Interviewer: What are we starting from? The target is bacterial CheW: MLFILFQLGQDRYALDASNLVEILPLAQVKALPHAPVGIAGIIDYHGVTLPVIDLSDLALGHPSVARISTRILIAEIATGRRFALIAERANRLLQRDATDFVEPEVTVEAAPYLGPITRDDSGIVQWITPQKLFSNAVCDALYQQAREAA

The starting design is a 70-residue minibinder: MYLSKLVRFDAKTKEITELGTRKFSEKKKMEKFQDEESDRVYEKLGTDFLYAFQTSKNKNDLNSTPDDEQ

The predicted pose of the binder on its target:
């Protein structure tokens, strides 16, 4: 399996590249009032309004740093549903089998999107599952809000 | 021996295009190169694709001369 590696703070994370639709430069995001923590707002993606999730804000409580390597990852999370994910230092690829990842000893209930871990020569990499960033109810509400704010 | 491949990734087709490879005798030298080069690659080639590094370790590359260039 091919993974795109990115960083939250100093820690490395992996996204399954097979779920990616497109990778874009960082762009202006229209704020969405009263959005959940980690929602930076909305963008227009080829005429479709998508919610934007700032992964550093979601995980660490502060916005992603705007480097040229900070990218917007358009990820398909379910049939016909997409998120735009802001990810810092999206500049490494990793080839691993799913069986190379092991479940962590400690789970974090507040972060169900944090999945199993693997190791390369540079240390630990943790698999992030975008499908688990928000509950189905929160996702439904986000897409409704995104349509109304467009 | 550590190999650092620079690749272009197309998210739509899932195709990877190899753009170049460098060899390093030390992991730290490779990592420093990758960190410093990442933004320069985007500045030079633009942001229409993902430009990324793939790392591999070659245990059997005993006759190779490393490319410890910066």
């Amino acid at each position: 399996m091919l993974f795109i590696l990115f960083q939250l703070g100093q820690d490395r994370y992996a996204l399954d590249a097979s779920n990616l639709v497109e990778i874009l430069p960082l762009a202006q995001v229209k704020a969405l009032p009263h959005a959940p923590v980690g929602i930076a707002g909305i963008i227009d993606y080829h005429g479709v309004t998508l919610p934007v999730i700032d992964l550093s804000d979601l995980a660490l409580g502060h916005p992603s740093v705007a480097r040229i390597s900070t990218r917007i990852l358009i990820a398909e999370i379910a049939t016909g549903r997409r998120f735009a994910l802001i990810a810092e230092r999206a500049n490494r690829l990793l080839q691993r089998d799913a069986t190379d990842f092991v479940e962590p000893e400690v789970t974090v209930e507040a972060a169900p999107y944090l999945g199993p871990i693997t190791r390369d020569d540079s240390g630990i990499v943790q698999w992030i599952t975008p499908q688990k960033l928000f509950s189905n109810a929160v996702c439904d509400a986000l897409y409704q809000q995104a349509r109304e704010a467009a | 021996m550590y190999l650092s491949k620079l690749v272009r990734f197309d998210a739509k087709t899932k195709e990877i295009t190899e753009l170049g490879t460098r060899k390093f005798s030390e992991k730290k030298k490779m990592e420093k190169f990758q960190d410093e080069e990442s933004d320069r690659v985007y500045e030079k080639l633009g942001t229409d694709f993902l430009y990324a590094f793939q790392t591999s370790k070659n245990k059997n590359d005993l006759n190779s001369t490393p490319d410890d260039e910066q």

Designer: Every structure and binding effect I describe is computed, not measured. The binder's strands lay Phe9 and Leu50 against a hydrophobic patch around target Ile4 and Ile23, while binder Phe53 pairs its backbone with target Asn91 and Leu93. The binder's helix runs past target Ser122, Arg92 and Ile68.

Interviewer: The first trial swaps binder lysine 14 to tyrosine, isoleucine 16 to tryptophan, threonine 47 to glutamate and alanine 52 to isoleucine. What happens?

Designer: The originals touch target Ser18, Leu2, Pro25 and Leu93, respectively. Computed binding drops sharply. No reliable pose emerges, so contacts cannot identify a culprit.

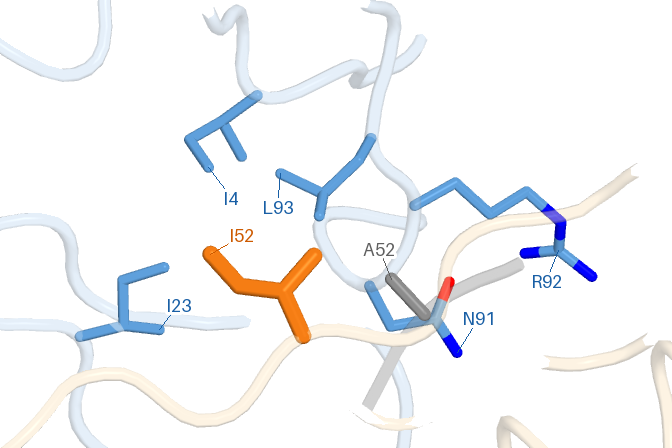
Alanine 52 to isoleucine near target Asn91 and Leu93, with the old side chain gray, the new orange and target residues blue. Dashes in these pictures mark polar contacts in a single prediction; the text goes by what most predictions agree on, which may be fewer bonds.

Interviewer: What about glutamate 31 to arginine with phenylalanine 49 to glutamate?

Designer: Helix residue Glu31 hydrogen-bonds to target Ser122, and loop residue Phe49's backbone to target Arg71. The pair is predicted to weaken binding. Both bonds disappear, and the new arginine may be repelled by target Arg92.

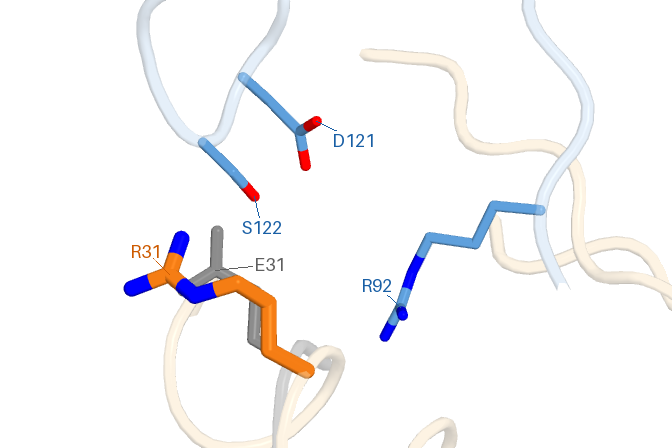
Glutamate 31 to arginine near target Arg92, Asp121 and Ser122.

Interviewer: And alanine 11 to valine with alanine 52 to tyrosine?

Designer: Ala11, in a loop, touches target Glu22 and Ile23; Ala52, on the third strand, meets target Asn91 through Leu93. Predicted affinity decreases. Tyr52 reaches target Ile23, which binder Phe9 loses, and binder Lys12's salt bridge to target Glu22 breaks. The added bulk probably displaces neighbors.

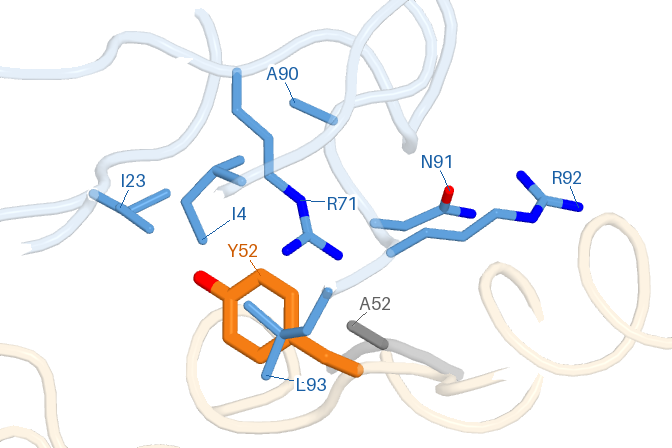
Alanine 52 to tyrosine near target Ile23, Asn91 and Leu93.

Interviewer: How about glutamate 31 to aspartate and glutamine 34 to lysine?

Designer: These helix residues hydrogen-bond to target Ser122 and Arg92, respectively. The variant scores below the start. Asp31 seems too short to keep its bond, and Lys34 puts positive charge beside the target's arginine.

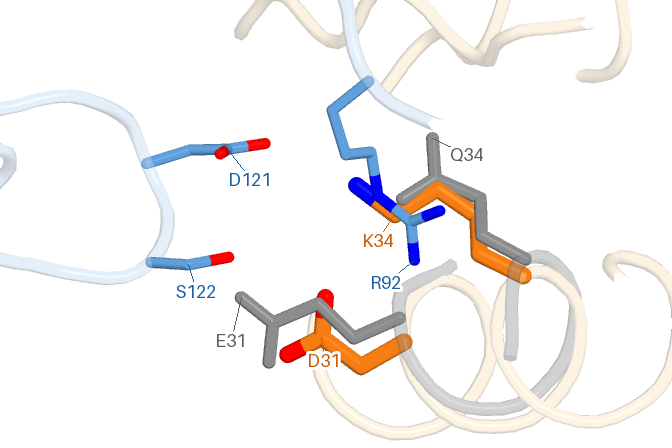
Glutamine 34 to lysine and glutamate 31 to aspartate near target Arg92 and Ser122.

Interviewer: What about glutamate 26 to serine with serine 38 to threonine?

Designer: Glu26, in a loop, has no lasting target contact; Ser38, on the helix, hydrogen-bonds to target Asn91. Computed binding goes up, making this the current lead. Thr38 keeps that bond, and binder Asp35 and Asp39 gain contacts with target Arg89 and Arg67. Threonine's methyl may seat the helix better, though neither swap is tested alone.

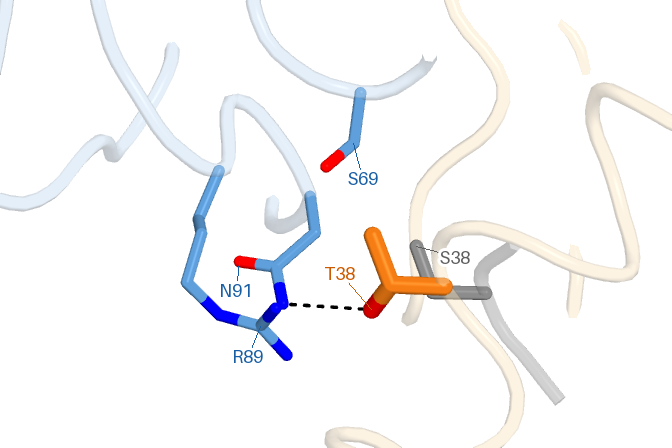
Serine 38 to threonine near target Ser69, Arg89 and Asn91.

Interviewer: And tyrosine 42 to histidine with alanine 52 to methionine?

Designer: Tyr42, on the helix, rests against target Ile68 and hydrogen-bonds to Arg71; Ala52 touches target Asn91 and Arg92. This scores far below the current lead. His42 only grazes target Arg71, perhaps lacking reach. Met52 adds contacts with target Ile4 and Leu93, but binder Lys12 again loses its salt bridge, suggesting crowding.

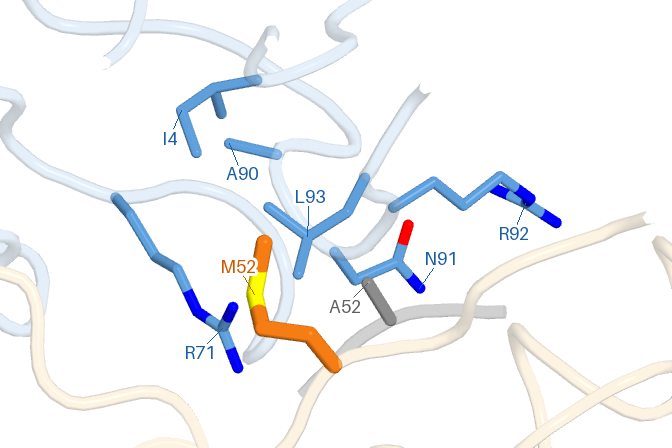
Alanine 52 to methionine near target Ile4, Asn91 and Leu93.

Interviewer: What do leucine 50 to glutamate and threonine 55 to glutamine do?

Designer: On the third strand, Leu50 nestles against target Ile4, Ile23 and Ala90, while Thr55 skims target Asp121. Predicted affinity goes down. Glu50 gains a salt bridge to target Arg71 but loses Ile4 and Ala90, apparently a poor trade for hydrophobic packing.

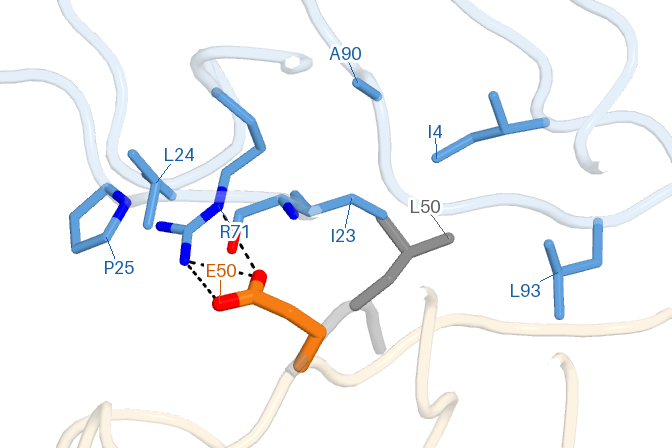
Leucine 50 to glutamate near target Ile4, Ile23 and Arg71.

Interviewer: And lysine 14 to tyrosine with isoleucine 16 to glutamate?

Designer: On the second strand, Lys14 hydrogen-bonds to the backbone of target Ala17 and Leu20; Ile16 touches target Leu2 and Leu93. Computed binding falls steeply, with no dependable pose. Losing lysine's amine and placing charge beside leucines could both contribute.

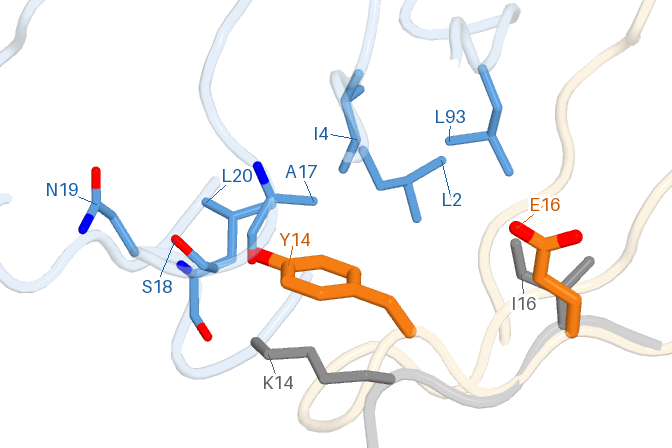
Lysine 14 to tyrosine and isoleucine 16 to glutamate, overlaid on the earlier pose, near target Leu2, Ala17 and Leu20.

Interviewer: How about phenylalanine 9 to leucine with glutamine 34 to tyrosine?

Designer: Phe9, on the first strand, spans target Leu2, Ile4, Ile23 and Leu93; Gln34 hydrogen-bonds to target Arg92. These swaps are predicted to weaken binding greatly. Leu9 merely brushes the patch, probably too small to fill it, and Tyr34 touches the arginine without that bond.

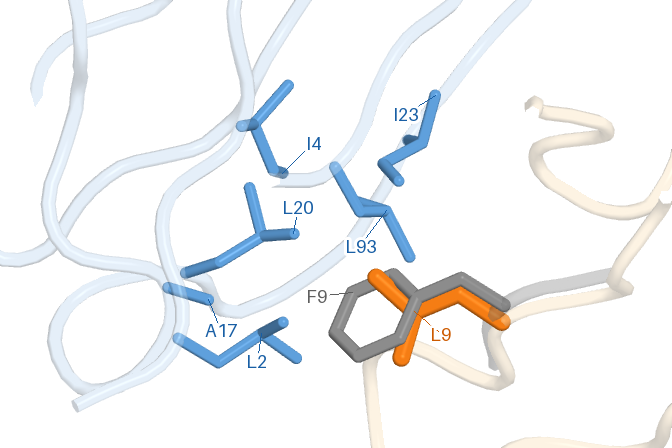
Phenylalanine 9 to leucine near target Leu2, Ile4 and Ile23.

Interviewer: And isoleucine 16 to leucine with glutamine 34 to glutamate?

Designer: Ile16 meets target Leu2 and Leu93, and Gln34 bonds to target Arg92. Predicted affinity increases, so both swaps join the current lead. Leu16 keeps only target Leu2, while Glu34 forms a salt bridge with the arginine. Charge pairing may help, but its share cannot be separated from leucine's.

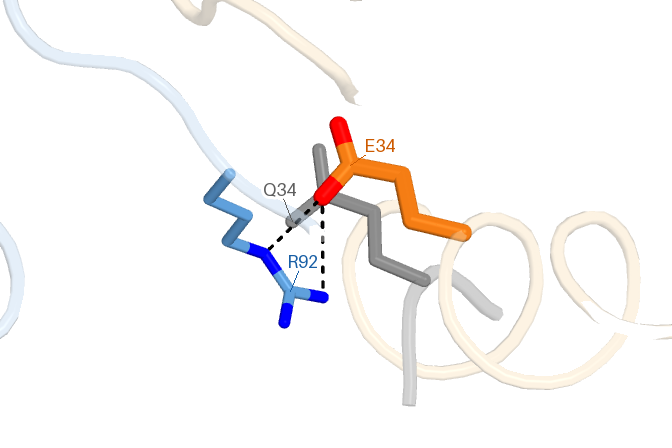
Glutamine 34 to glutamate beside target Arg92.

Interviewer: What about phenylalanine 9 to leucine, lysine 14 to isoleucine, glutamate 34 to aspartate and aspartate 35 to asparagine?

Designer: Phe9 covers the hydrophobic patch, and Lys14 bonds to target backbone. Both helix acids pair with target Arg92, and Asp35 also with target Arg89. Computed binding goes down sharply. Leu9 retains only target Ile4, Ile14 loses the backbone bonds, and neutral Asn35 keeps hydrogen bonding but no salt bridges. Asp34 holds its bridge, so the other swaps seem likelier causes.

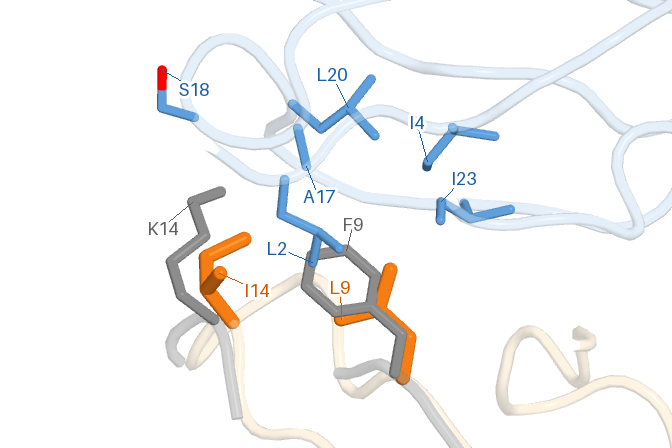
Phenylalanine 9 to leucine and lysine 14 to isoleucine near target Ile4, Ala17 and Leu20.

Interviewer: Suppose glutamate 34 to aspartate and aspartate 35 to asparagine come with phenylalanine 9 to tyrosine and phenylalanine 49 to glutamine?

Designer: The acids and Phe9 begin as just described, and Phe49's backbone bonds to target Arg71. This trial scores below the current lead. Tyr9 keeps the patch except target Ile4, Asn35 again lacks salt bridges, and Gln49 loses the backbone bond. Retaining a ring at position 9 may soften the loss.

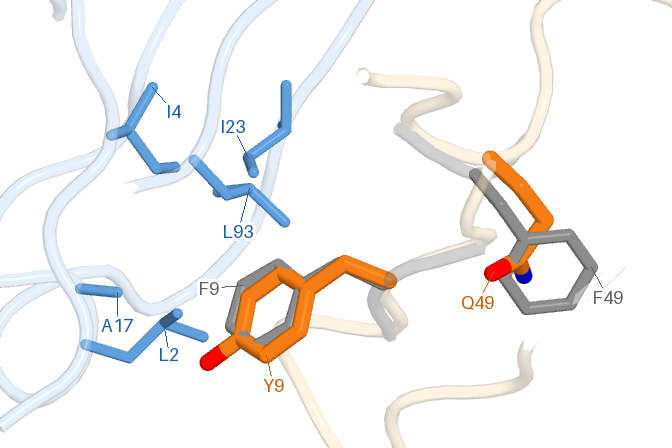
Phenylalanine 9 to tyrosine and phenylalanine 49 to glutamine, with target Leu2, Ile4 and Ile23.

Interviewer: And tyrosine 2 to serine with glutamine 54 to asparagine?

Designer: Tyr2, on the first strand, grazes target Asp121; Gln54, on the third, lies against target Leu93. Predicted affinity decreases. Ser2 makes no lasting contact and Asn54 hardly reaches the leucine, so side-chain length may matter.

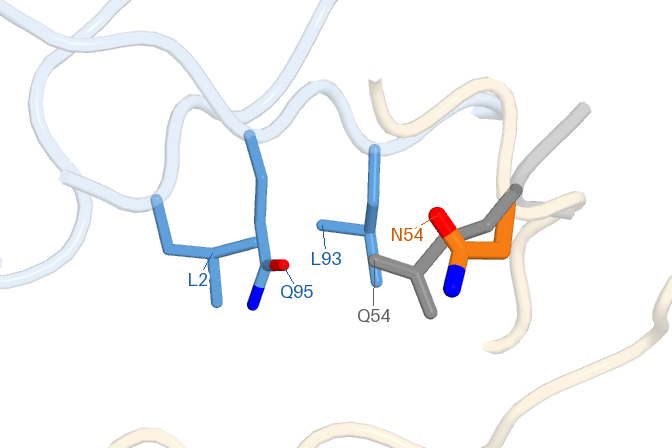
Glutamine 54 to asparagine near target Leu2, Leu93 and Gln95.

Interviewer: What about leucine 3 to phenylalanine, glutamate 18 to glycine, glutamate 34 to glutamine and glutamine 54 to glutamate?

Designer: Strand residues Leu3 and Glu18 lack persistent target contacts; Glu34 pairs with target Arg92, and Gln54 touches target Leu93. The set is predicted to strengthen binding and becomes the current lead. Glu54 keeps its packing and adds a hydrogen bond to target Gln95, while binder Lys57 engages target Asp121. Gln34 hydrogen-bonds to the arginine, suggesting that salt bridge is dispensable. No single swap can take the credit.

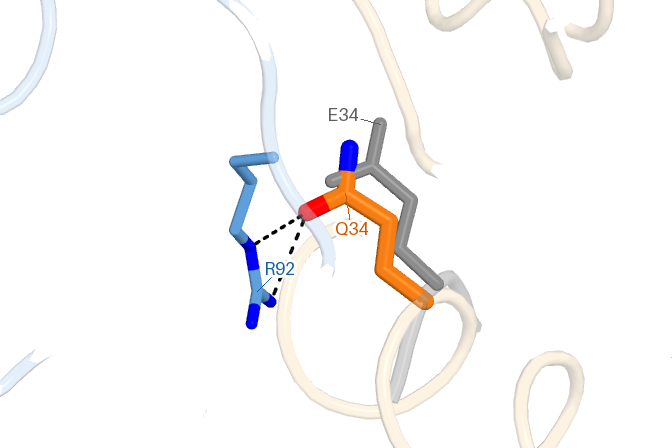
Glutamate 34 to glutamine beside target Arg92.

Interviewer: How about lysine 14 to proline with lysine 27 to arginine?

Designer: Lys14 touches target Ser18 and bonds to Leu20's backbone; Lys27, on the helix, meets target Ser122. The variant scores far below the current lead. Arg27 gains a hydrogen bond to that serine, but Pro14 loses contact and the pose shifts. Proline lacks lysine's amine and may also distort the strand.

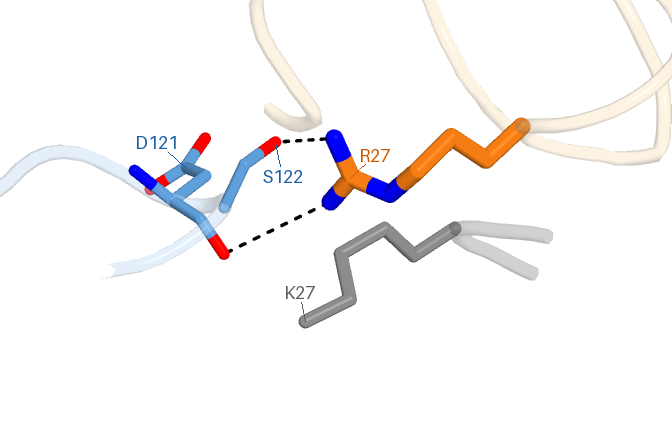
Lysine 27 to arginine near target Asp121 and Ser122.

Interviewer: And phenylalanine 49 to tryptophan with glutamate 54 to serine?

Designer: Phe49's backbone bonds to target Arg71, and Glu54 reaches target Leu93 and Gln95. Computed binding goes down. Trp49 preserves its bond, whereas Ser54 loses the glutamine and scarcely meets the leucine, making the shorter side chain the likelier cause.

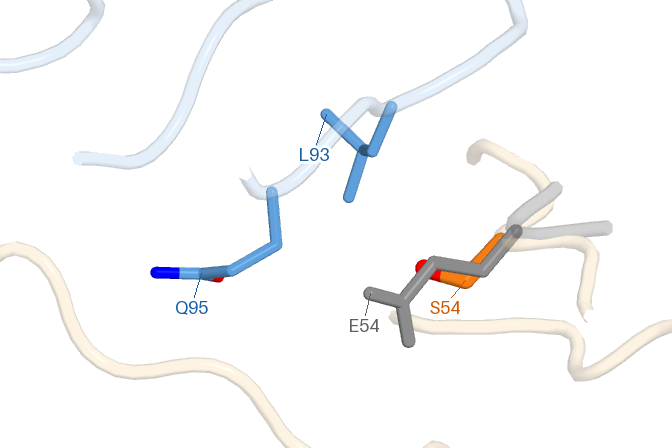
Glutamate 54 to serine near target Leu93 and Gln95.

Interviewer: Which design comes out best?

Designer: The current lead, whose predicted binding is far above the start's. It carries leucine 3 to phenylalanine, isoleucine 16 to leucine, glutamate 18 to glycine, glutamate 26 to serine, serine 38 to threonine and glutamine 54 to glutamate, and its interface is modelled with confidence.

Its sequence is: MYFSKLVRFDAKTKELTGLGTRKFSSKKKMEKFQDEETDRVYEKLGTDFLYAFETSKNKNDLNSTPDDEQ

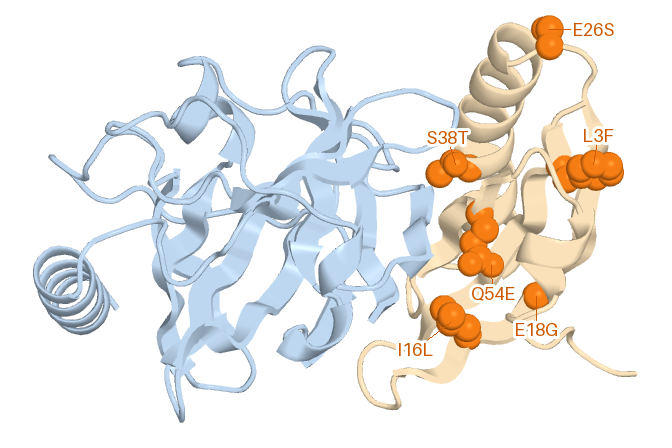
The final complex, with the target pale blue, the binder pale orange and side chains that differ from the start as orange spheres.

Interviewer: So what does this target want from a binder?

Designer: The swaps come in groups, so single-position preferences are inferences. The predictions favor hydrophobic cover for target Leu2, Ile4 and Ile23, supplied by binder Phe9, Leu16 and Leu50. They favor a small residue at binder position 52, beside the backbone pairing, and lysine at 14 to reach target backbone.

Along the binder's helix, they favor Glu31 for target Ser122, glutamine or glutamate at 34 and acidic Asp35 for the target's arginines, Thr38 for target Asn91, and Tyr42 for target Arg71. Binder position 54 suits a long polar side chain such as glutamate.

They disfavor positive charge facing target Arg92, acids on the hydrophobic patch, bulk at binder position 52, and shorter side chains at binder positions 9, 31, 42 and 54.